# Shaping a minibinder against a flavodoxin domain

The starting design is a 90-residue minibinder that lays helices 1 and 3 against a site made mostly of loops. Its target is a flavodoxin domain-containing protein from Bacillota.

Target sequence: MVKIAVIYATKTNHSKKLAQAIASALNIEAQNIKENPILKGIDMIFIVGGIYGGVSMPELIEYVNKIDEQTLKHAALVTSCASGKQMQTVVRSILEEKAVKVLDEFVCKGNFLFVSAKHPNSNDLKEAADFALKIASSNI

Starting design: SPNLTPAERRIVRSFYRDILRHKDRLIRIKKLIDAGRNEEARRLLDDLMRDVDRDIAEIEALGMPALKELHDQMIIAKYWVIGYRYQLNQ

Modelled complex:
Amino acid sequence: MVKIAVIYATKTNHSKKLAQAIASALNIEAQNIKENPILKGIDMIFIVGGIYGGVSMPELIEYVNKIDEQTLKHAALVTSCASGKQMQTVVRSILEEKAVKVLDEFVCKGNFLFVSAKHPNSNDLKEAADFALKIASSNI
Amino acid sequence: SPNLTPAERRIVRSFYRDILRHKDRLIRIKKLIDAGRNEEARRLLDDLMRDVDRDIAEIEALGMPALKELHDQMIIAKYWVIGYRYQLNQ
């Protein structure tokens, strides 16, 4: 049985809504990095986060740097960014240094610096959930 | 928002105006970075960081619950400044 975690980093609801849609599809709960989630026995991780000026939140980078779980073999990235074209490249590099294979990355458009949310819309949430189901079923 | 005094509403509007100005400055900085005008972008980032830090400190000192969302947005603006600085230092 592949044990899966979904973690997110956010100051707004965008990454939280994406993470909750993913976790609901996988029948697990999403965990905010500020709660310092424990990854004991986790085989696969979904990392949900935004891009700000081309870079992930510093707190997410710090959390990922501290990952030290021998069972963790695979990751998938779920990324929001204002352009819809940027990726979690620093997070990916850290995971690869730790021999964690990043299987794929889902990128969706996010809001830029304002509370008024056009994203995530219902299609974004459905696509994120479908991405998670595909990754999980293909790697069980 | 329905329970704010007129003075409190003016304070909220002032920070709202500030975050909109910070947003416009970030858009301008991105255009400078894309155009390779890195020294100009760096100078604007330094100015913007000081203004964002001042707004964060003022919001925190006021302790008004009505400023919670604007506080979060100011912190996100700071993340954008940090990110653009990182790009320029590559």
């Amino acid at each position: 049985m592949v044990k899966i975690a979904v973690i997110y980093a956010t100051k707004t609801n965008h990454s939280k809504k994406l993470a909750q849609a993913i976790a609901s599809a996988l029948n697990i709960e999403a965990q905010n990095i500020k709660e310092n989630p424990i990854l004991k026995g986790i085989d696969m991780i979904f990392i949900v986060g935004g891009i700000y000026g081309g870079v992930s939140m510093p707190e997410l980078i710090e959390y990922v740097n501290k990952i030290d779980e021998q069972t963790l073999k695979h990751a998938a990235l779920v990324t929001s960014c204002a352009s819809g074209k940027q990726m979690q490249t620093v997070v990916r590099s850290i995971l690869e240094e730790k021999a964690v294979k990043v299987l794929d990355e889902f990128v969706c458009k996010g809001n830029f610096l304002f509370v008024s949310a056009k994203h995530p819309n219902s299609n974004d949430l459905k696509e994120a959930a479908d991405f998670a189901l595909k990754i999980a079923s293909s790697n069980i | 928002s329905p329970n704010l005094t007129p003075a409190e509403r003016r304070i909220v509007r002032s920070f709202y105006r500030d975050i909109l100005r910070h947003k416009d400055r970030l858009i301008r900085i991105k255009k400078l970075i894309d155009a390779g005008r890195n020294e100009e972008a760096r100078r604007l980032l330094d100015d913007l960081m000081r203004d964002v830090d001042r707004d964060i400190a003022e919001i925190e000192a006021l302790g008004m619950p009505a400023l919670k969302e604007l506080h979060d947005q100011m912190i996100i603006a700071k993340y954008w400044v940090i990110g653009y600085r990182y790009q320029l230092n590559q």

Binder helix 1 rests on a hydrophobic stretch of the target, F112, L113 and F114. Helix 3 meets the same stretch and reaches across to target K11, T12 and the region from Y52 to E59. Every structure and every effect on binding here comes from computation, not from experiment.

Each mutant is made from, and compared with, the best design so far, called the working design. Swaps always name binder residues.

## 1. I76F+Q87F

Q: What happens when phenylalanine replaces both an isoleucine and a glutamine on helix 3?

A: The mutant ranks far worse. I76 had nestled against target T12, Y52 and L113, and Q87 had hydrogen-bonded to the backbone of target G53. Phenylalanine is bulkier than the first and cannot make the bond of the second, but the mutant has no reliable placement, so neither swap can be singled out.

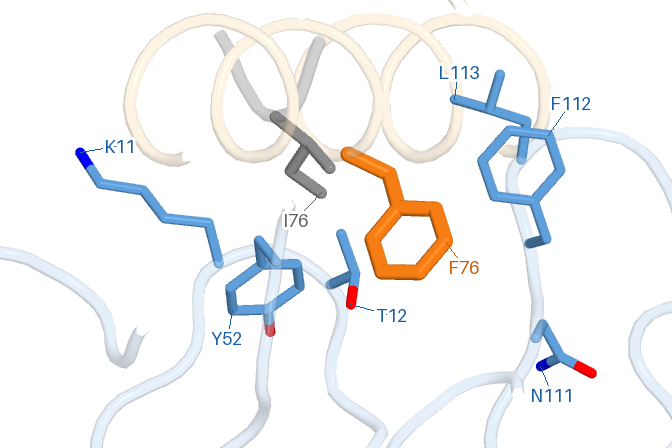
I76F near target T12, Y52 and L113, with the old side chain gray, the new one orange and target residues blue. Each close-up shows one of several predicted models, with close polar atoms joined by dashes; the description keeps to bonds found in a majority of the models.

## 2. K23R+Q73N

Q: How does arginine on helix 1 fare alongside a shorter amide on helix 3?

A: The modelled interface improves, and this becomes the working design. R23 keeps lysine's contacts with target F112 and L113 and adds V115. N73 still touches target F114 but gives up the hydrogen bond to its backbone, while binder E69 and L70 gain contact with F114. Fuller packing around this loop may explain the gain, which belongs to the pair.

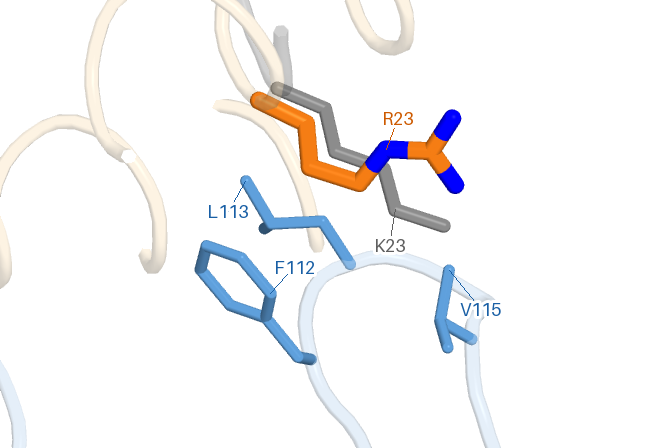
K23R beside target F112, L113 and V115.

## 3. W80Y+Q87T

Q: What about a smaller ring and a shorter polar side chain toward the end of helix 3?

A: The mutant ranks better, and both swaps are kept. Y80 holds target Y52 and F112, though here it lacks tryptophan's contacts with target G53 and A82. T87 preserves the bond to the target G53 backbone. Binder D72 now meets target T12, and binder I82 meets target P58, so the smaller residues perhaps let the helix settle more evenly.

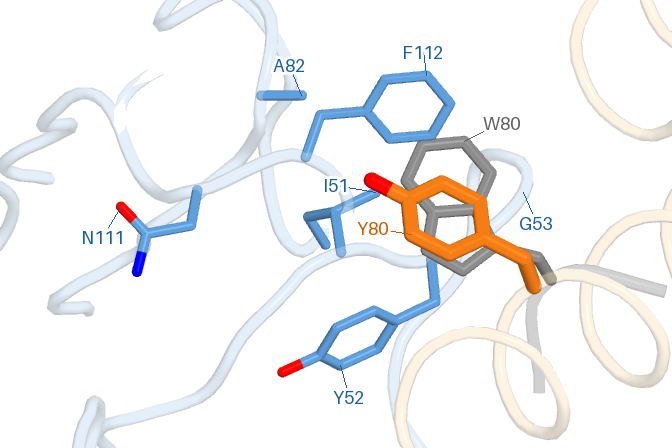
W80Y among target Y52, G53, A82 and F112.

## 4. G83P

Q: What does proline do in place of a glycine within helix 3?

A: The predicted effect is strongly negative. G83 only grazes target Y52, G53 and V55, whereas proline packs against Y52 and V55. However, binder I76 and A77 lose target L113, and binder I27 loses target F112. Proline cannot donate a backbone hydrogen bond and may distort the helix.

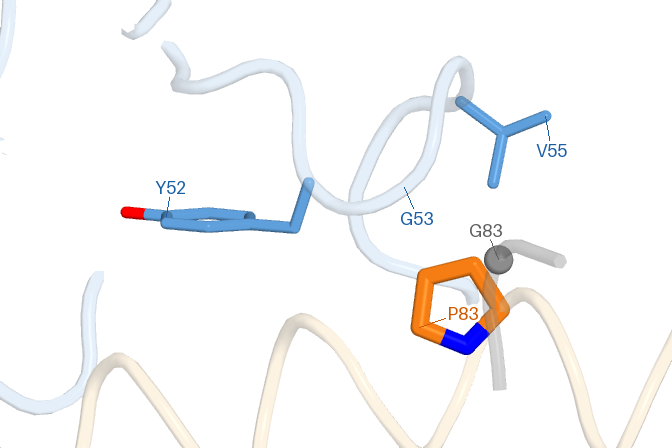
G83P facing target Y52, G53 and V55.

## 5. I19Y+I76L

Q: What if one isoleucine becomes tyrosine and another becomes leucine?

A: The modelled interface deteriorates sharply. Y19 keeps target F114 but loses L113, and L76 trades target T12 and L113 for F114. Binder N73 and A77 also part from target L113, although binder Y80 picks it up. Disturbed packing around that leucine is a plausible cause, and either swap could be responsible.

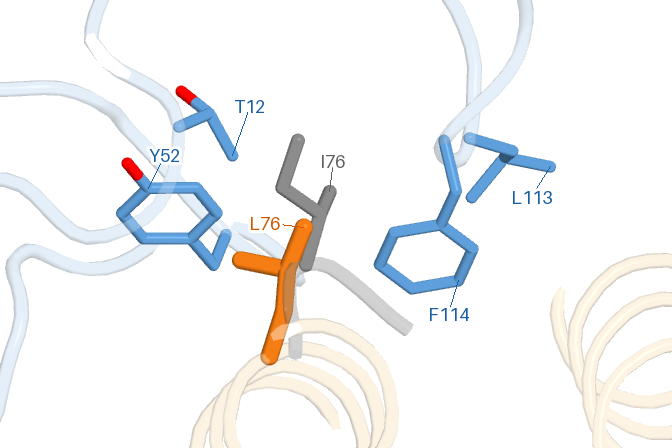
I76L with target T12, Y52, L113 and F114.

## 6. I19V

Q: What follows from trimming one carbon off this helix 1 isoleucine?

A: The swap is expected to help, and it joins the working design. Valine still touches target L113 and F114. Nearby, binder R23 gains a hydrogen bond to the target L113 backbone, and binder N73 gains one to target N111. The smaller side chain may give these polar groups room to line up.

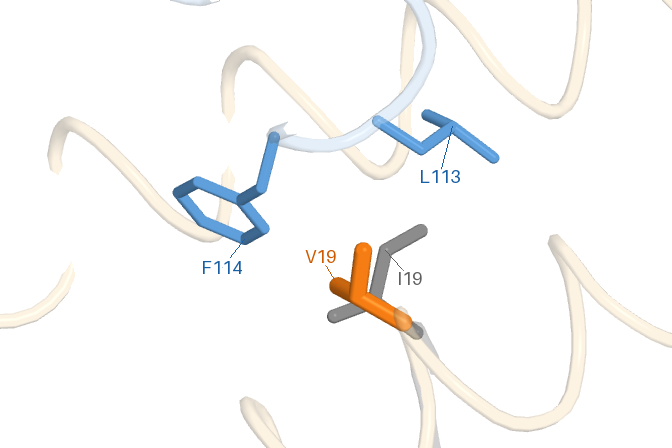
I19V next to target L113 and F114.

## 7. A77L+I82L

Q: How does helix 3 take to leucine at both of these positions?

A: This mutant ranks much worse. L77 touches target L113 as alanine did, but L82 only brushes target P58. Binder V19 loses target L113, and binder R23 loses both its backbone bond and target V115. Extra bulk at 77 may push the loop away from helix 1, though the pair alone cannot show that.

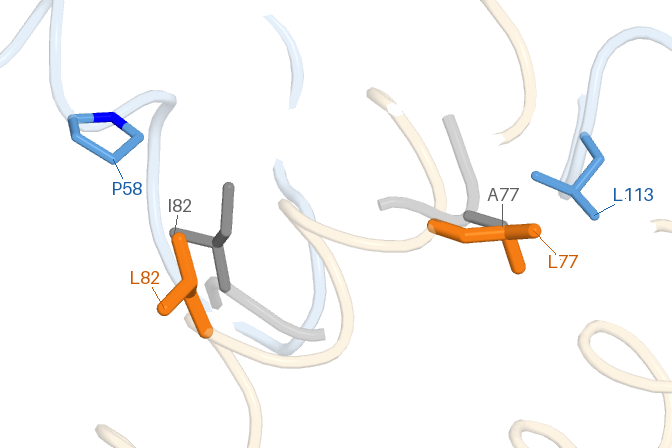
A77L and I82L with target L113 and P58.

## 8. G83R+T87H

Q: What comes of arginine and histidine, a turn apart on helix 3?

A: Together they are expected to hurt badly, and the model cannot place the binder with confidence. G83 had sat close to target Y52, G53 and V55, with T87 bonded to the backbone of G53. Larger side chains may not fit so near this loop, but there are no dependable new contacts to check.

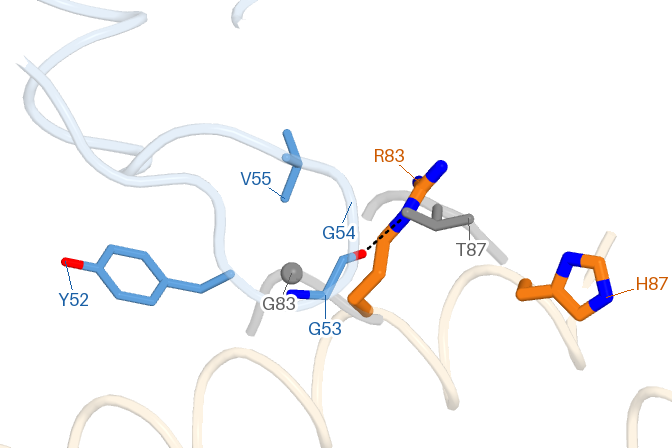
G83R and T87H beside target Y52, G53, G54 and V55.

## 9. Y79F

Q: What happens when this helix 3 tyrosine sheds its hydroxyl?

A: The predicted effect is negative. The ring still lies against target K11, Y52 and M57, but the hydrogen bond to target E59 disappears, along with packing against P58 and E59. The hydroxyl probably ties the ring to that edge of the site.

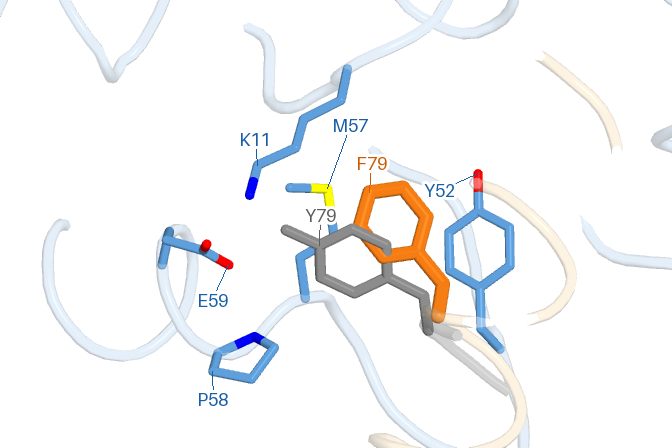
Y79F among target K11, Y52, M57, P58 and E59.

## 10. R23M

Q: How does uncharged methionine compare with arginine on helix 1?

A: It ranks worse. M23 retains target F112 and L113 and trades V115 for F114, but its side chain cannot donate the bond to the L113 backbone. Binder N73 switches its bond from target N111 to the F114 backbone. Hydrophobic packing alone seems not to replace arginine's polar tip.

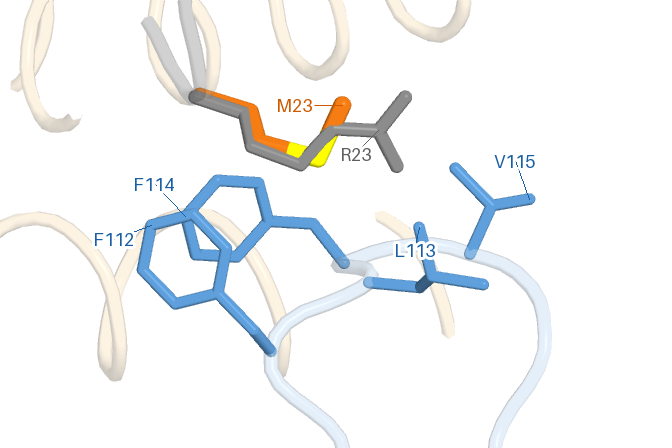
R23M against target F112, L113, F114 and V115.

## 11. R23W+G83Y

Q: What if each of the binding helices gains an aromatic residue?

A: The predicted effect is heavily negative, with no trustworthy arrangement of the complex. The swaps remove the arginine that bonds to target L113 and put a ring where glycine lay near target G53. Either could upset the fit.

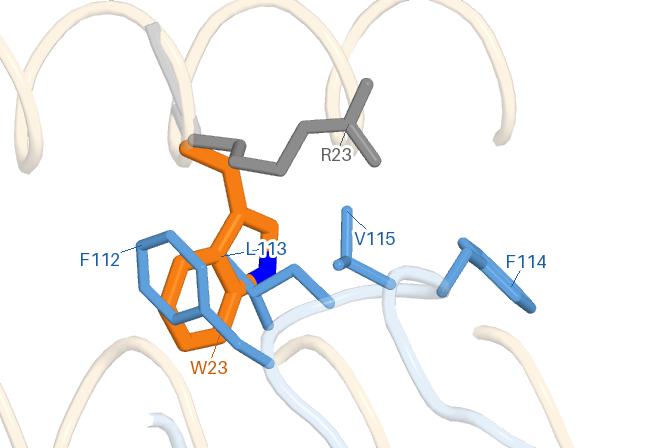
R23W laid onto the working design's pose, with target F112, L113, F114 and V115.

## 12. R23W+Y79V

Q: And if the same tryptophan is paired with valine at 79?

A: This too ranks far worse, and its position on the target is uncertain. Valine has neither the reach to span target K11, Y52 and M57 as tyrosine does nor a hydroxyl for target E59. Because R23W appears only in pairs, its own share is unknown.

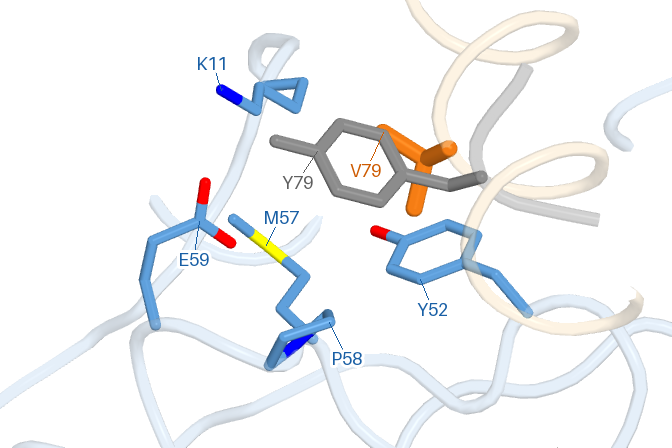
Y79V with target K11, Y52, M57, P58 and E59.

## 13. D72T+N73M

Q: What is the effect of making these helix 3 neighbours less polar?

A: The modelled interface deteriorates greatly. Position 72 shifts from target T12 to K11. M73 stays against target L113 and F114 but lacks the bond to N111, and binder R23 loses its backbone bond as well. Those missing bonds may account for much of the drop.

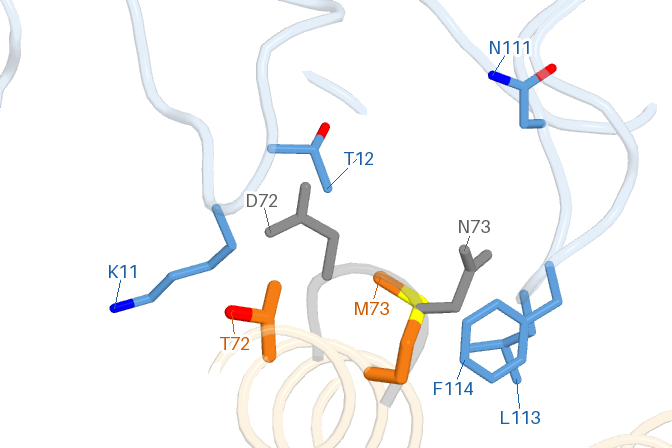
D72T and N73M near target K11, T12, N111, L113 and F114.

## 14. I82L

Q: What does leucine at 82 do on its own?

A: It is expected to hurt. Isoleucine rests on target P58, while leucine, branched one carbon farther out, finds no lasting contact. The loss is milder than in mutant 7, suggesting that A77L added harm there.

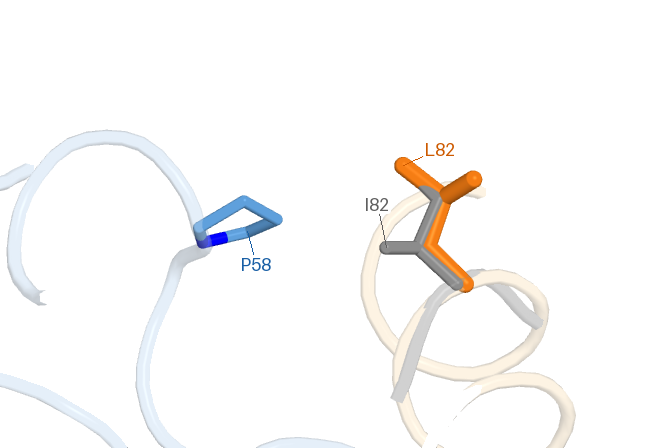
I82L beside target P58.

## 15. R23H

Q: How does a compact, polar ring fare at 23?

A: The mutant ranks much worse. Histidine keeps contact with target F112, L113 and V115 but misses the backbone bond, perhaps for lack of reach. As with methionine, binder N73 exchanges its bond to target N111 for one to F114. Binder A77 also loses target L113, which may contribute to the steeper fall.

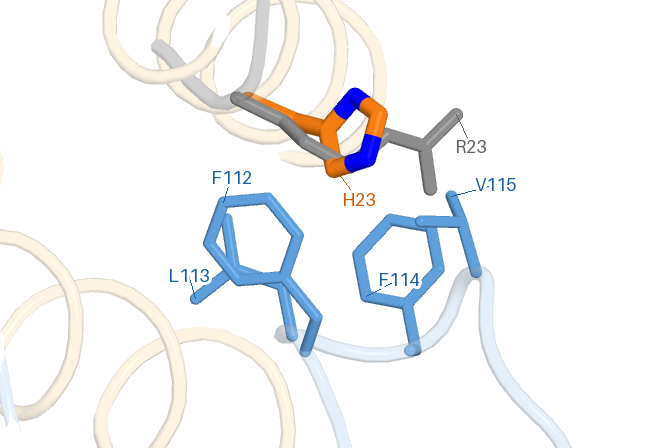
R23H against target F112, L113, F114 and V115.

## 16. V19L

Q: What happens when position 19 regains a carbon, this time as leucine?

A: The modelled interface deteriorates severely. L19 loses target F114 and only skims L113. Binder R23 loses its backbone bond, binder L26 leaves target F112, and binder L70 leaves target F114. Since valine, isoleucine and leucine are all hydrophobic, size and branching seem to decide the fit.

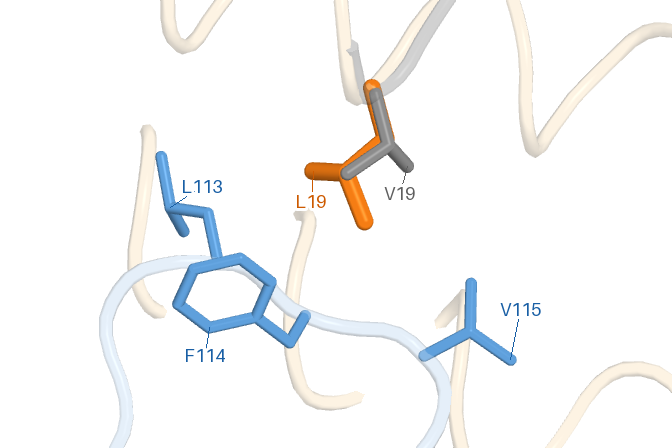
V19L near target L113, F114 and V115.

## 17. Y16H

Q: What does histidine do in place of this helix 1 tyrosine?

A: The ranking is essentially unchanged, and the working design keeps tyrosine. Both rings lean on target F114, so the contact appears to tolerate either.

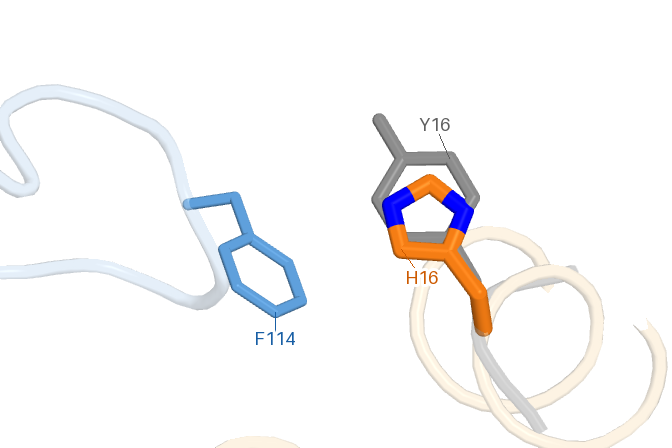
Y16H next to target F114.

## What this target wants

The best design is mutant 6, which carries I19V+K23R+Q73N+W80Y+Q87T. It ranks far better than the start, and its interface is predicted with confidence.

Final design: SPNLTPAERRIVRSFYRDVLRHRDRLIRIKKLIDAGRNEEARRLLDDLMRDVDRDIAEIEALGMPALKELHDNMIIAKYYVIGYRYTLNQ

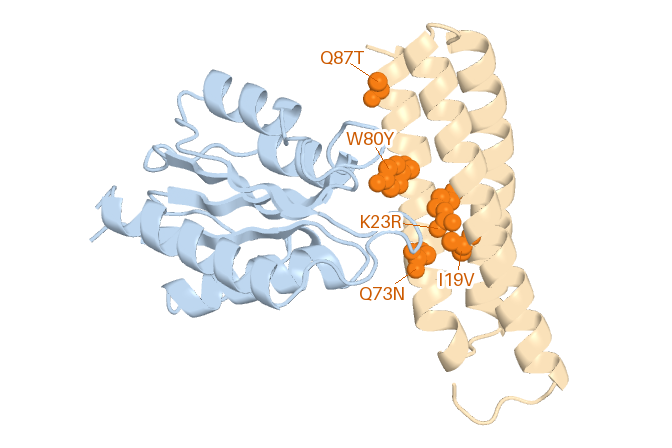
The whole final complex, with the target pale blue, the binder pale orange and side chains that differ from the start as orange spheres.

Around the target loop from N111 to V115, the predictions favor snug hydrophobic packing supported by hydrogen bonds. On the binder, that means a small branched valine at 19 and an arginine at 23 that reaches the target L113 backbone. Binder N73 bonds to target N111, and binder I76 and A77 cover target L113, although these positions change only in pairs. Position 16 accepts tyrosine or histidine.

Along target Y52 to E59, the predictions favor a binder tyrosine at 79 for its bond to target E59, and isoleucine at 82 against target P58. Binder Y80 and T87 are favored together, supplying a ring against target Y52 and F112 and a bond to the target G53 backbone.

They disfavor leucine at 19, proline at 83, and swaps that remove the hydrogen bonds at 23 or 79. Bulky residues at 76, 77, 83 and 87 also look best avoided, though that evidence comes only from paired swaps.